# A minibinder on the edge of a DUF3887 domain

The starting design was a 64-residue minibinder that laid one strand along a strand of its target, a DUF3887 domain-containing protein from Caenispirillum, and rested a helix beside the pair.

Target sequence: MPAVLHRLRAVLVLVPLMFTAATGPAAGQVIDSPESWTEGTFNELRAGRYDGFETRLREALEADPRQLTDMVARLRQWAGTDQVIYVDLLLNQNYGSSLLRRVYQVHYGGRRFMFFLTQFARGSDGWLLMDFKASTSPGDFLGP

Starting binder sequence: MKGVKRIERSPDGKVSLYYFAEVDDAHAAPFELARDYRAANPGKPPLLFLMKDDEGDYVVKMIV

Computed backbone of the complex, before any changes:
């Protein structure tokens, strides 16, 4: 009788819903430079310092703390031991002088990707982080 | 490093910009830079960004 061969199934983690941490009003820290803030935040991620990554987001956003903690925990679980290699700026949209929307593709060593959306609005004395989202689906941020 | 056309470094050596005309060269560079830096600096991987500047060049920014 032929043996039934069980193939190892690759567990493809599809996240149809975005990892979202921020939907609240812009009551967080005023940011002098969206670029420098983003670099510092991705530096925490690259270093595997997920508590530092969460702290930077918490300081910049007035978001539901539970949603932020959940997003970071899911990101950490998804990444496992894979390390960030580099961050690719896919989309840099400037809406006049007052709104910045950027999409990043973060490249991990296991040939896995996480896509991030940042959105900043100009306030009277600097920038306010309006949105910070993560998704494994680029279509969540890049349109149809 | 293949295809690099210009390198700029900050005075303190912490930021380097690598300019490429060809997209394939720009996407290959972060892997080489991460590998070489990590070999010389165990446990201290660099932060690497890839972007396109307004002049049409691909720029890899390395922050250490």
């Amino acid at each position: 009788m032929p043996a039934v061969l069980h193939r190892l199934r690759a567990v493809l983690v599809l996240v149809p819903l975005m990892f979202t941490a921020a939907t609240g009003p812009a009551a967080g820290q005023v940011i002098d430079s969206p670029e420098s803030w983003t670099e510092g935040t991705f530096n925490e991620l690259r270093a595997g310092r997920y508590d530092g990554f969460e702290t930077r987001l918490r300081e910049a956003l007035e978001a539901d703390p539970r949603q932020l903690t959940d997003m970071v925990a899911r990101l950490r679980q998804w990444a496992g031991t894979d390390q960030v290699i580099y961050v690719d700026l896919l989309l840099n949209q400037n809406y006049g002088s007052s709104l910045l929307r950027r999409v990043y593709q973060v490249h991990y060593g296991g040939r896995r990707f996480m896509f991030f959306l940042t959105q900043f609005a100009r306030g009277s004395d600097g920038w306010l982080l309006m949105d910070f989202k993560a998704s494994t689906s680029p279509g969540d941020f890049l349109g149809p | 490093m293949k295809g690099v056309k210009r390198i700029e470094r900050s005075p303190d050596g912490k930021v380097s910009l690598y300019y490429f005309a060809e997209v394939d060269d720009a996407h290959a560079a972060p892997f080489e830079l991460a590998r070489d830096y990590r070999a010389a600096n165990p446990g201290k991987p660099p932060l690497l960004f890839l972007m396109k500047d307004d002049e049409g060049d691909y720029v890899v920014k390395m922050i250490v």

All structures and effects on binding described here were computational judgments of a predicted interface, and none was measured.

In the binder's third strand, Leu48 and Leu50 made backbone hydrogen bonds with target Val87, and Leu50 did so with target Leu89 as well. On one face of this strand, Leu47 and Phe49 met the target helix bearing Glu39 and Phe42. On the other, Leu48 and Leu50 joined His27, Pro30 and Phe31 of the binder's helix around target Tyr86. Binder Arg38, Pro45 and Lys61 added polar contacts.

Each step made a swap in the binder and compared the result with the baseline, the best design up to that point.

## The paired strand and its flanking helices

For L48F, the predicted outcome was essentially no change in affinity. Like leucine, phenylalanine lay against target Tyr86 and kept the backbone bond to target Val87, although binder Arg38 lost its hydrogen bond to target Gln83. The larger ring found no new partner, and the swap was set aside.

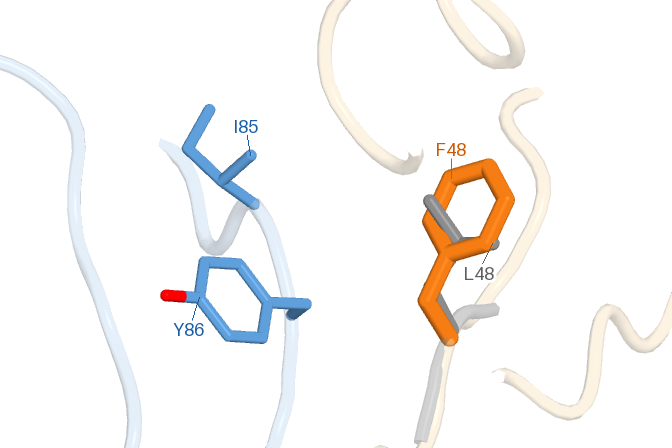
L48F beside target Ile85 and Tyr86, with the old side chain in gray, the new one in orange and target residues in blue. In every panel, a dashed line is a polar contact in that particular model; the text follows the consensus of the predictions, so the two can differ.

F49L, at the next strand position, was predicted to weaken binding greatly. Phenylalanine had fitted against target Glu39, Phe42 and Val87, spanning helix and strand, whereas the leucine variant could not be placed with confidence. A smaller, branched side chain probably filled this space less well than a flat ring. Phe49 stayed.

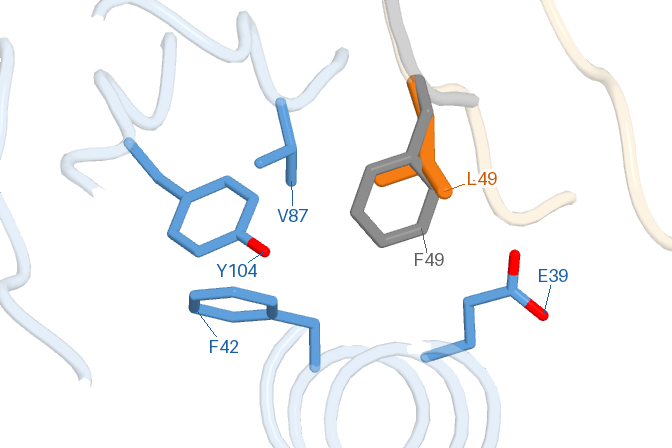
F49L, laid onto the baseline pose, with target Glu39, Phe42, Val87 and Tyr104.

In the binder's helix, F31H made the design bind far better in the prediction. Histidine touched target Ile85 and Tyr86 just as phenylalanine had, so the contacts did not explain the gain. A smaller, more polar ring may have suited the site while preserving the packing. This variant became the baseline.

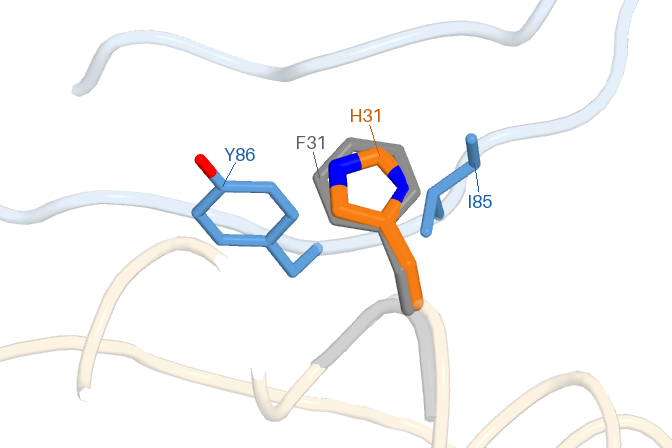
F31H with target Ile85 and Tyr86.

The model indicated that P30N, one residue earlier in the helix, severely weakened the interface. Proline had rested on target Tyr86, and with asparagine no reliable binding arrangement emerged. Proline rings often pack well on aromatic rings, a fit that a polar amide may have been unable to reproduce. The swap was dropped.

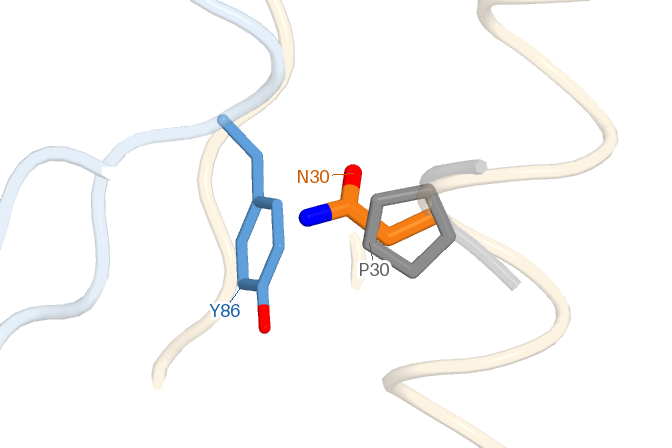
P30N, superimposed on the baseline pose, with target Tyr86.

The computed verdict on L47R, in the paired strand, was strongly detrimental. Leucine had covered target Glu39, Phe42, Asn43 and Arg46, while the arginine variant's position was uncertain. Arginine could in principle pair with that glutamate, but the loss of compact nonpolar packing and repulsion from target Arg46 plausibly mattered more. Leu47 was retained.

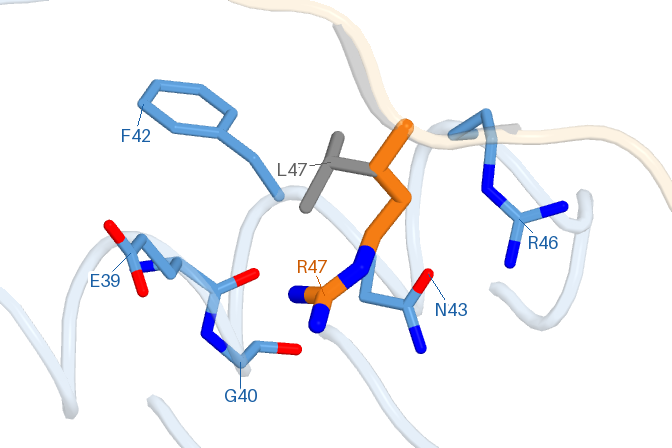
L47R, laid onto the baseline pose, with target Glu39, Gly40, Phe42, Asn43 and Arg46.

Back in the binder's helix, H31D was expected to render the design less potent at binding than the baseline. Histidine had leaned on target Ile85 and Tyr86, whereas aspartate only grazed Ile85. This suggested that polarity alone was insufficient and that the ring supplied useful surface. His31 remained.

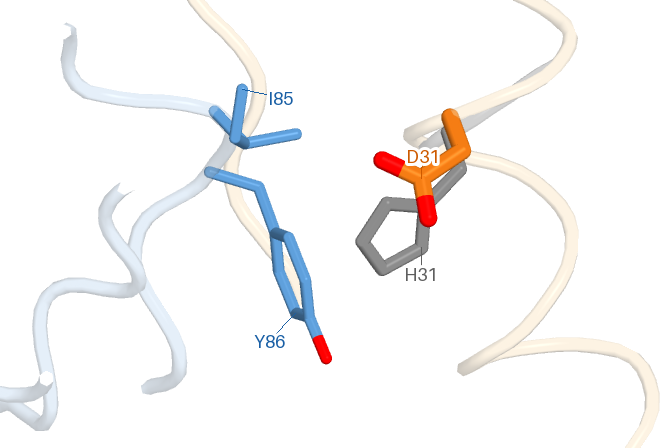
H31D with target Ile85 and Tyr86.

For M51F, farther along the paired strand, the predicted outcome was about the same affinity. Both side chains lay against target Leu89, which apparently accepted either a flexible or an aromatic hydrophobic partner. The baseline kept methionine.

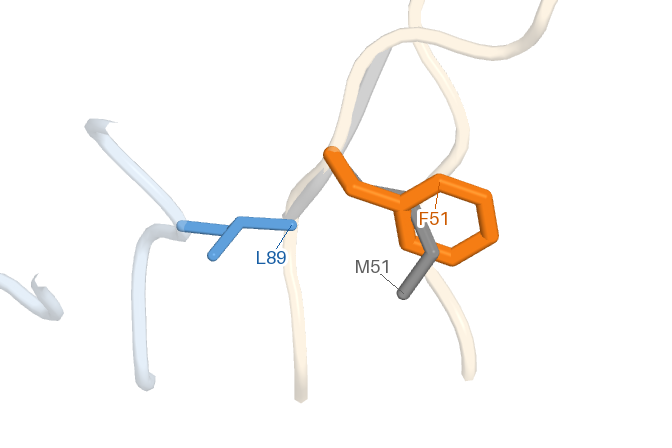
M51F with target Leu89.

P30Y was computed to weaken binding sharply. In place of proline's contact with target Tyr86, there was no dependable placement of the binder. Tyrosine offered a ring, but a much bulkier one. Together with P30N, this suggested that the binder's helix needed proline's compact shape or its backbone constraint, and Pro30 stayed.

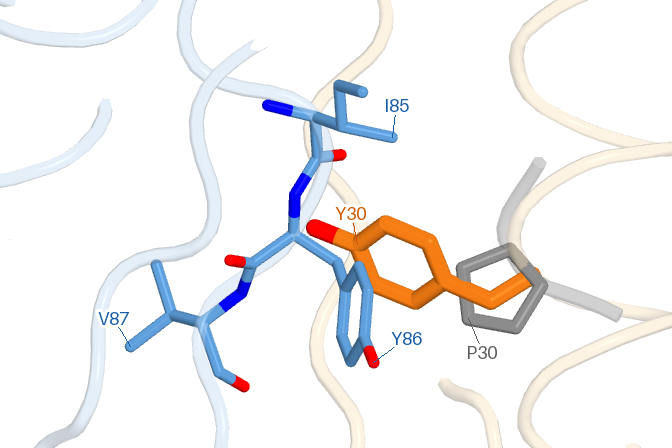
P30Y, superimposed on the baseline pose, with target Ile85, Tyr86 and Val87.

L48F, now applied to the His31 baseline, made the design bind far worse in the prediction. Position 48 kept its contacts with target Tyr86 and Val87, but other binder residues lost theirs: His31 with target Tyr86, Arg38 with target Gln83, and Leu47 with target Glu39. Binder Lys61 gained packing against that glutamate.

The same swap had been neutral alongside Phe31, so binder positions 31 and 48 appeared coupled, perhaps because they shared the surface of one target tyrosine. Leu48 was kept.

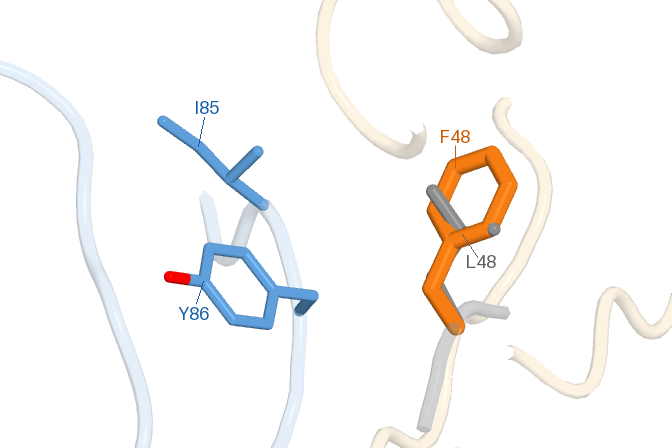
L48F in the His31 design, with target Ile85 and Tyr86.

According to the model, F49K greatly weakened the interface. Phenylalanine's seat on target Glu39, Phe42 and Val87 gave way to a complex with no trustworthy arrangement. Despite the nearby glutamate, a flexible, charged side chain was probably a poor replacement for a ring among these nonpolar surfaces. The swap was discarded.

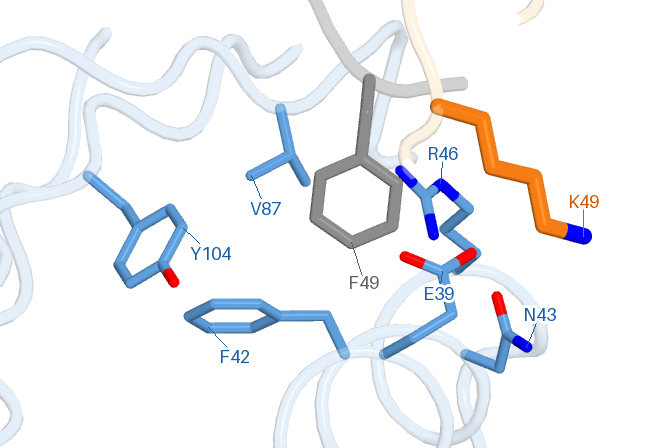
F49K with target Glu39, Phe42, Asn43, Arg46, Val87 and Tyr104.

## Polar contacts from the helix and loop

The computed verdict on R38L, in the binder's helix, was that it mattered little. Arginine had hydrogen-bonded to target Gln83, and leucine made no lasting contact with the target. The bond thus seemed dispensable, as hydrogen bonds competing with water often are. With nothing gained, Arg38 stayed.

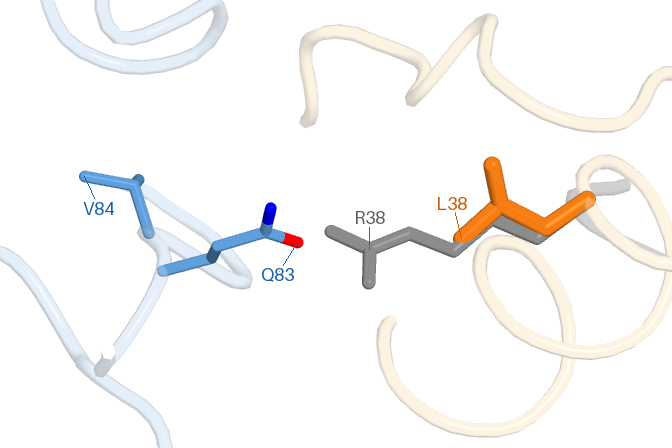
R38L with target Gln83 and Val84.

P46T, in the loop before the paired strand, was expected to leave the binder much less potent at binding. Proline had only brushed target Arg46, whereas Thr46 formed a backbone hydrogen bond to it, and binder Phe49 gained contact with target Tyr104. However, binder Pro45 lost its own bond to target Arg46, and binder Arg38 lost its bond to target Gln83. Pro46 may have served mainly to shape the loop, and it was retained.

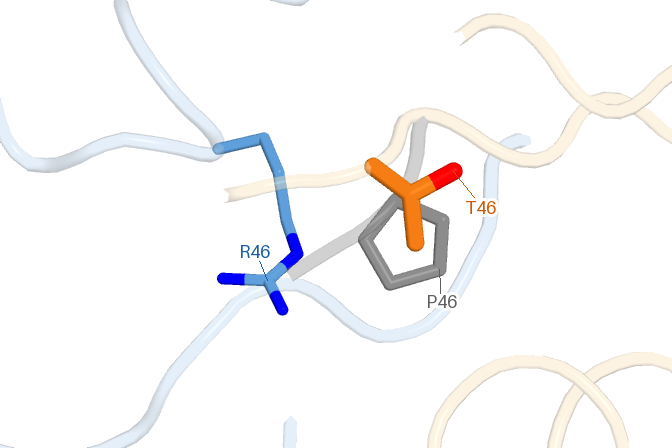
Binder swap P46T with target Arg46.

## The two faces of the paired strand

For L48Q, the predicted outcome was a large loss of affinity. Glutamine preserved the contacts with target Tyr86 and Val87 and added a hydrogen bond to the backbone of target Ile85, while binder Leu47 lost touch with target Glu39. The new bond may not have repaid the cost of removing an amide from water and disturbing leucine's fit. The baseline stood.

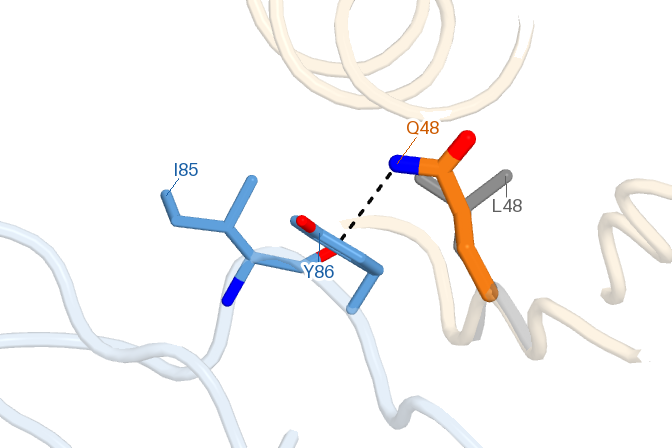
L48Q with target Ile85 and Tyr86.

F49Y was predicted to weaken binding greatly. Tyrosine met target Glu39, Phe42 and Val87 as phenylalanine had, so the contacts offered no explanation. Its hydroxyl may have lacked room or a hydrogen-bonding partner. With the leucine and lysine results, this pointed to a preference for a wholly nonpolar ring, and Phe49 remained.

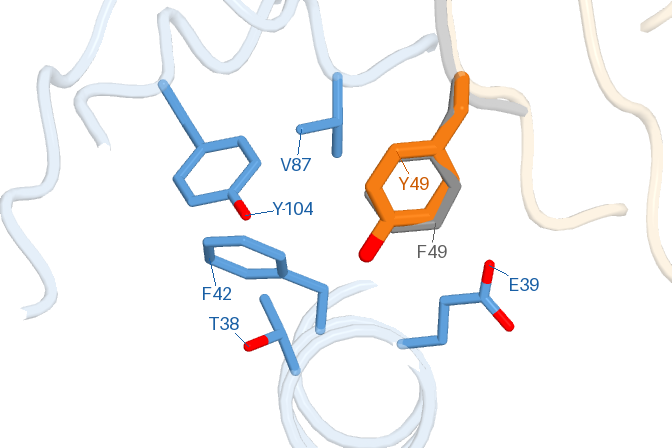
F49Y with target Thr38, Glu39, Phe42, Val87 and Tyr104.

L50M made the design bind worse in the calculation. Packing against target Tyr86 and Asp88 persisted, as did the backbone bonds to target Val87 and Leu89, leaving the loss unexplained by contacts. The more flexible methionine may have been costlier to hold in place. Leu50 was kept.

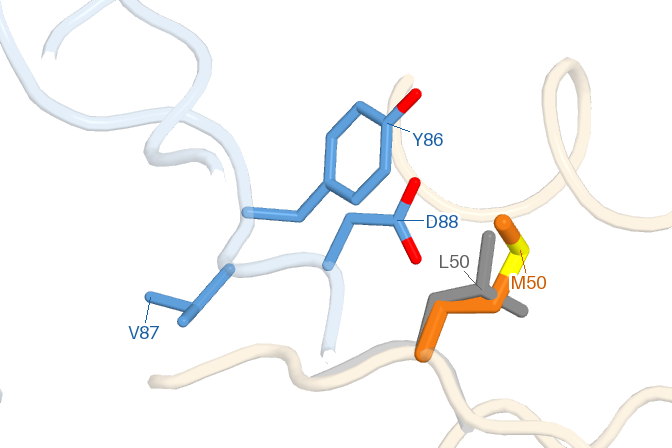
L50M with target Tyr86, Val87 and Asp88.

## The binder's sheet and adjoining loop

The model indicated that K61A, in the binder's fourth strand, severely weakened the interface. Lysine had formed salt bridges with target Glu35 and Glu39, and the alanine variant found no convincing position on the target. Alanine lacked both charge and reach, which probably helped orient the binder against this acidic patch. Lys61 stayed.

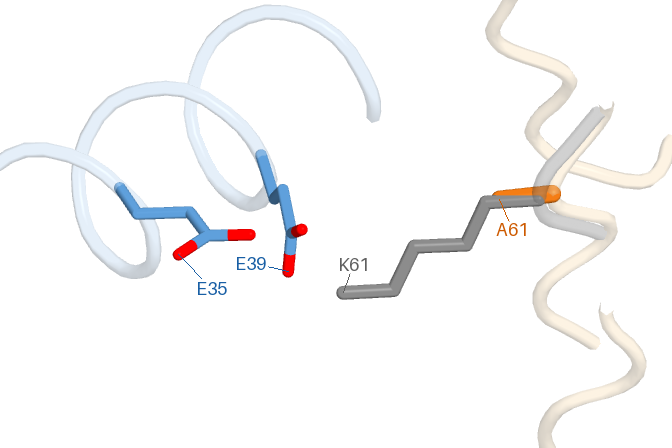
K61A, laid onto the baseline pose, with target Glu35 and Glu39.

The computed verdict on L48V was strongly detrimental. Valine kept leucine's contact with target Tyr86 and its backbone bond to target Val87, so no lost partner accounted for the result. Valine generally suits strands, but its shorter side chain may have packed less closely. Given the phenylalanine and glutamine results on this baseline, leucine's particular shape seemed important, and it was retained.

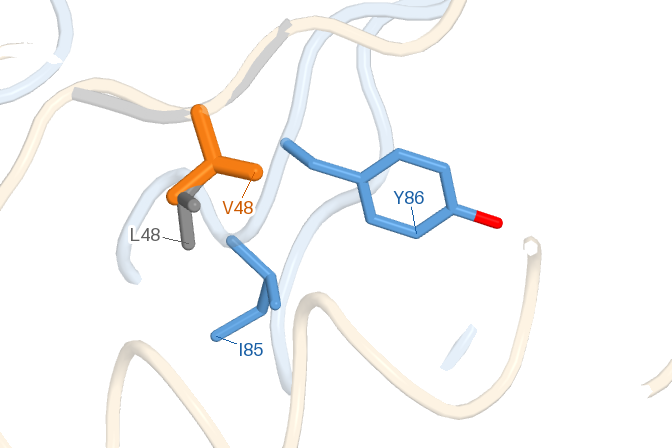
L48V with target Ile85 and Tyr86.

P45S, in the loop, was expected to render the binder more potent at binding than the baseline. Serine kept the backbone hydrogen bond to target Arg46 but gave up proline's packing against it. The contacts alone did not explain the gain, although a less constrained backbone may have let the loop settle more comfortably. The swap was carried forward.

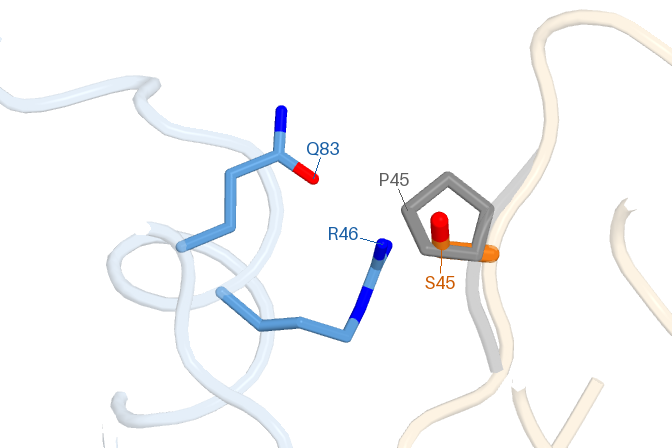
P45S with target Arg46 and Gln83.

## The interface as a whole

The best design was F31H/P45S, predicted to bind far better than the start and to form a confidently modelled interface.

Final binder sequence: MKGVKRIERSPDGKVSLYYFAEVDDAHAAPHELARDYRAANPGKSPLLFLMKDDEGDYVVKMIV

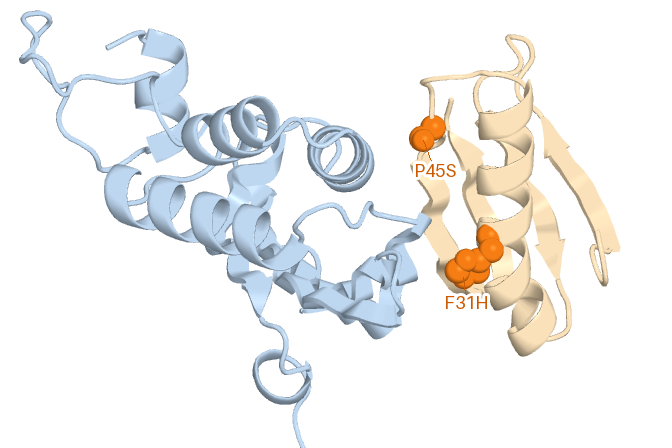
The whole final complex, with the target in pale blue, the binder in pale orange and the side chains changed by F31H/P45S as orange spheres.

The predictions favored a binder strand paired with the backbone of target Val87 and Leu89, with closely fitted side chains on both faces. Toward the target helix, they preferred Leu47 and the nonpolar ring of Phe49, supported by a positive Lys61 opposite target Glu39. Around target Tyr86, they preferred leucines at binder positions 48 and 50, a compact proline at 30 and the small polar ring of histidine at 31. Binder His27 and Ile63 also touched the target but were never varied.

In the binder's loop, the predictions favored serine at 45 and proline at 46, while positions 38 and 51 each tolerated the one swap tried. They disfavored arginine at 47, lysine or an added hydroxyl at 49, aspartate at 31 and removal of the lysine side chain at 61. Even conservative hydrophobic swaps at 48 to 50 lowered predicted binding in most cases, sometimes with every contact preserved.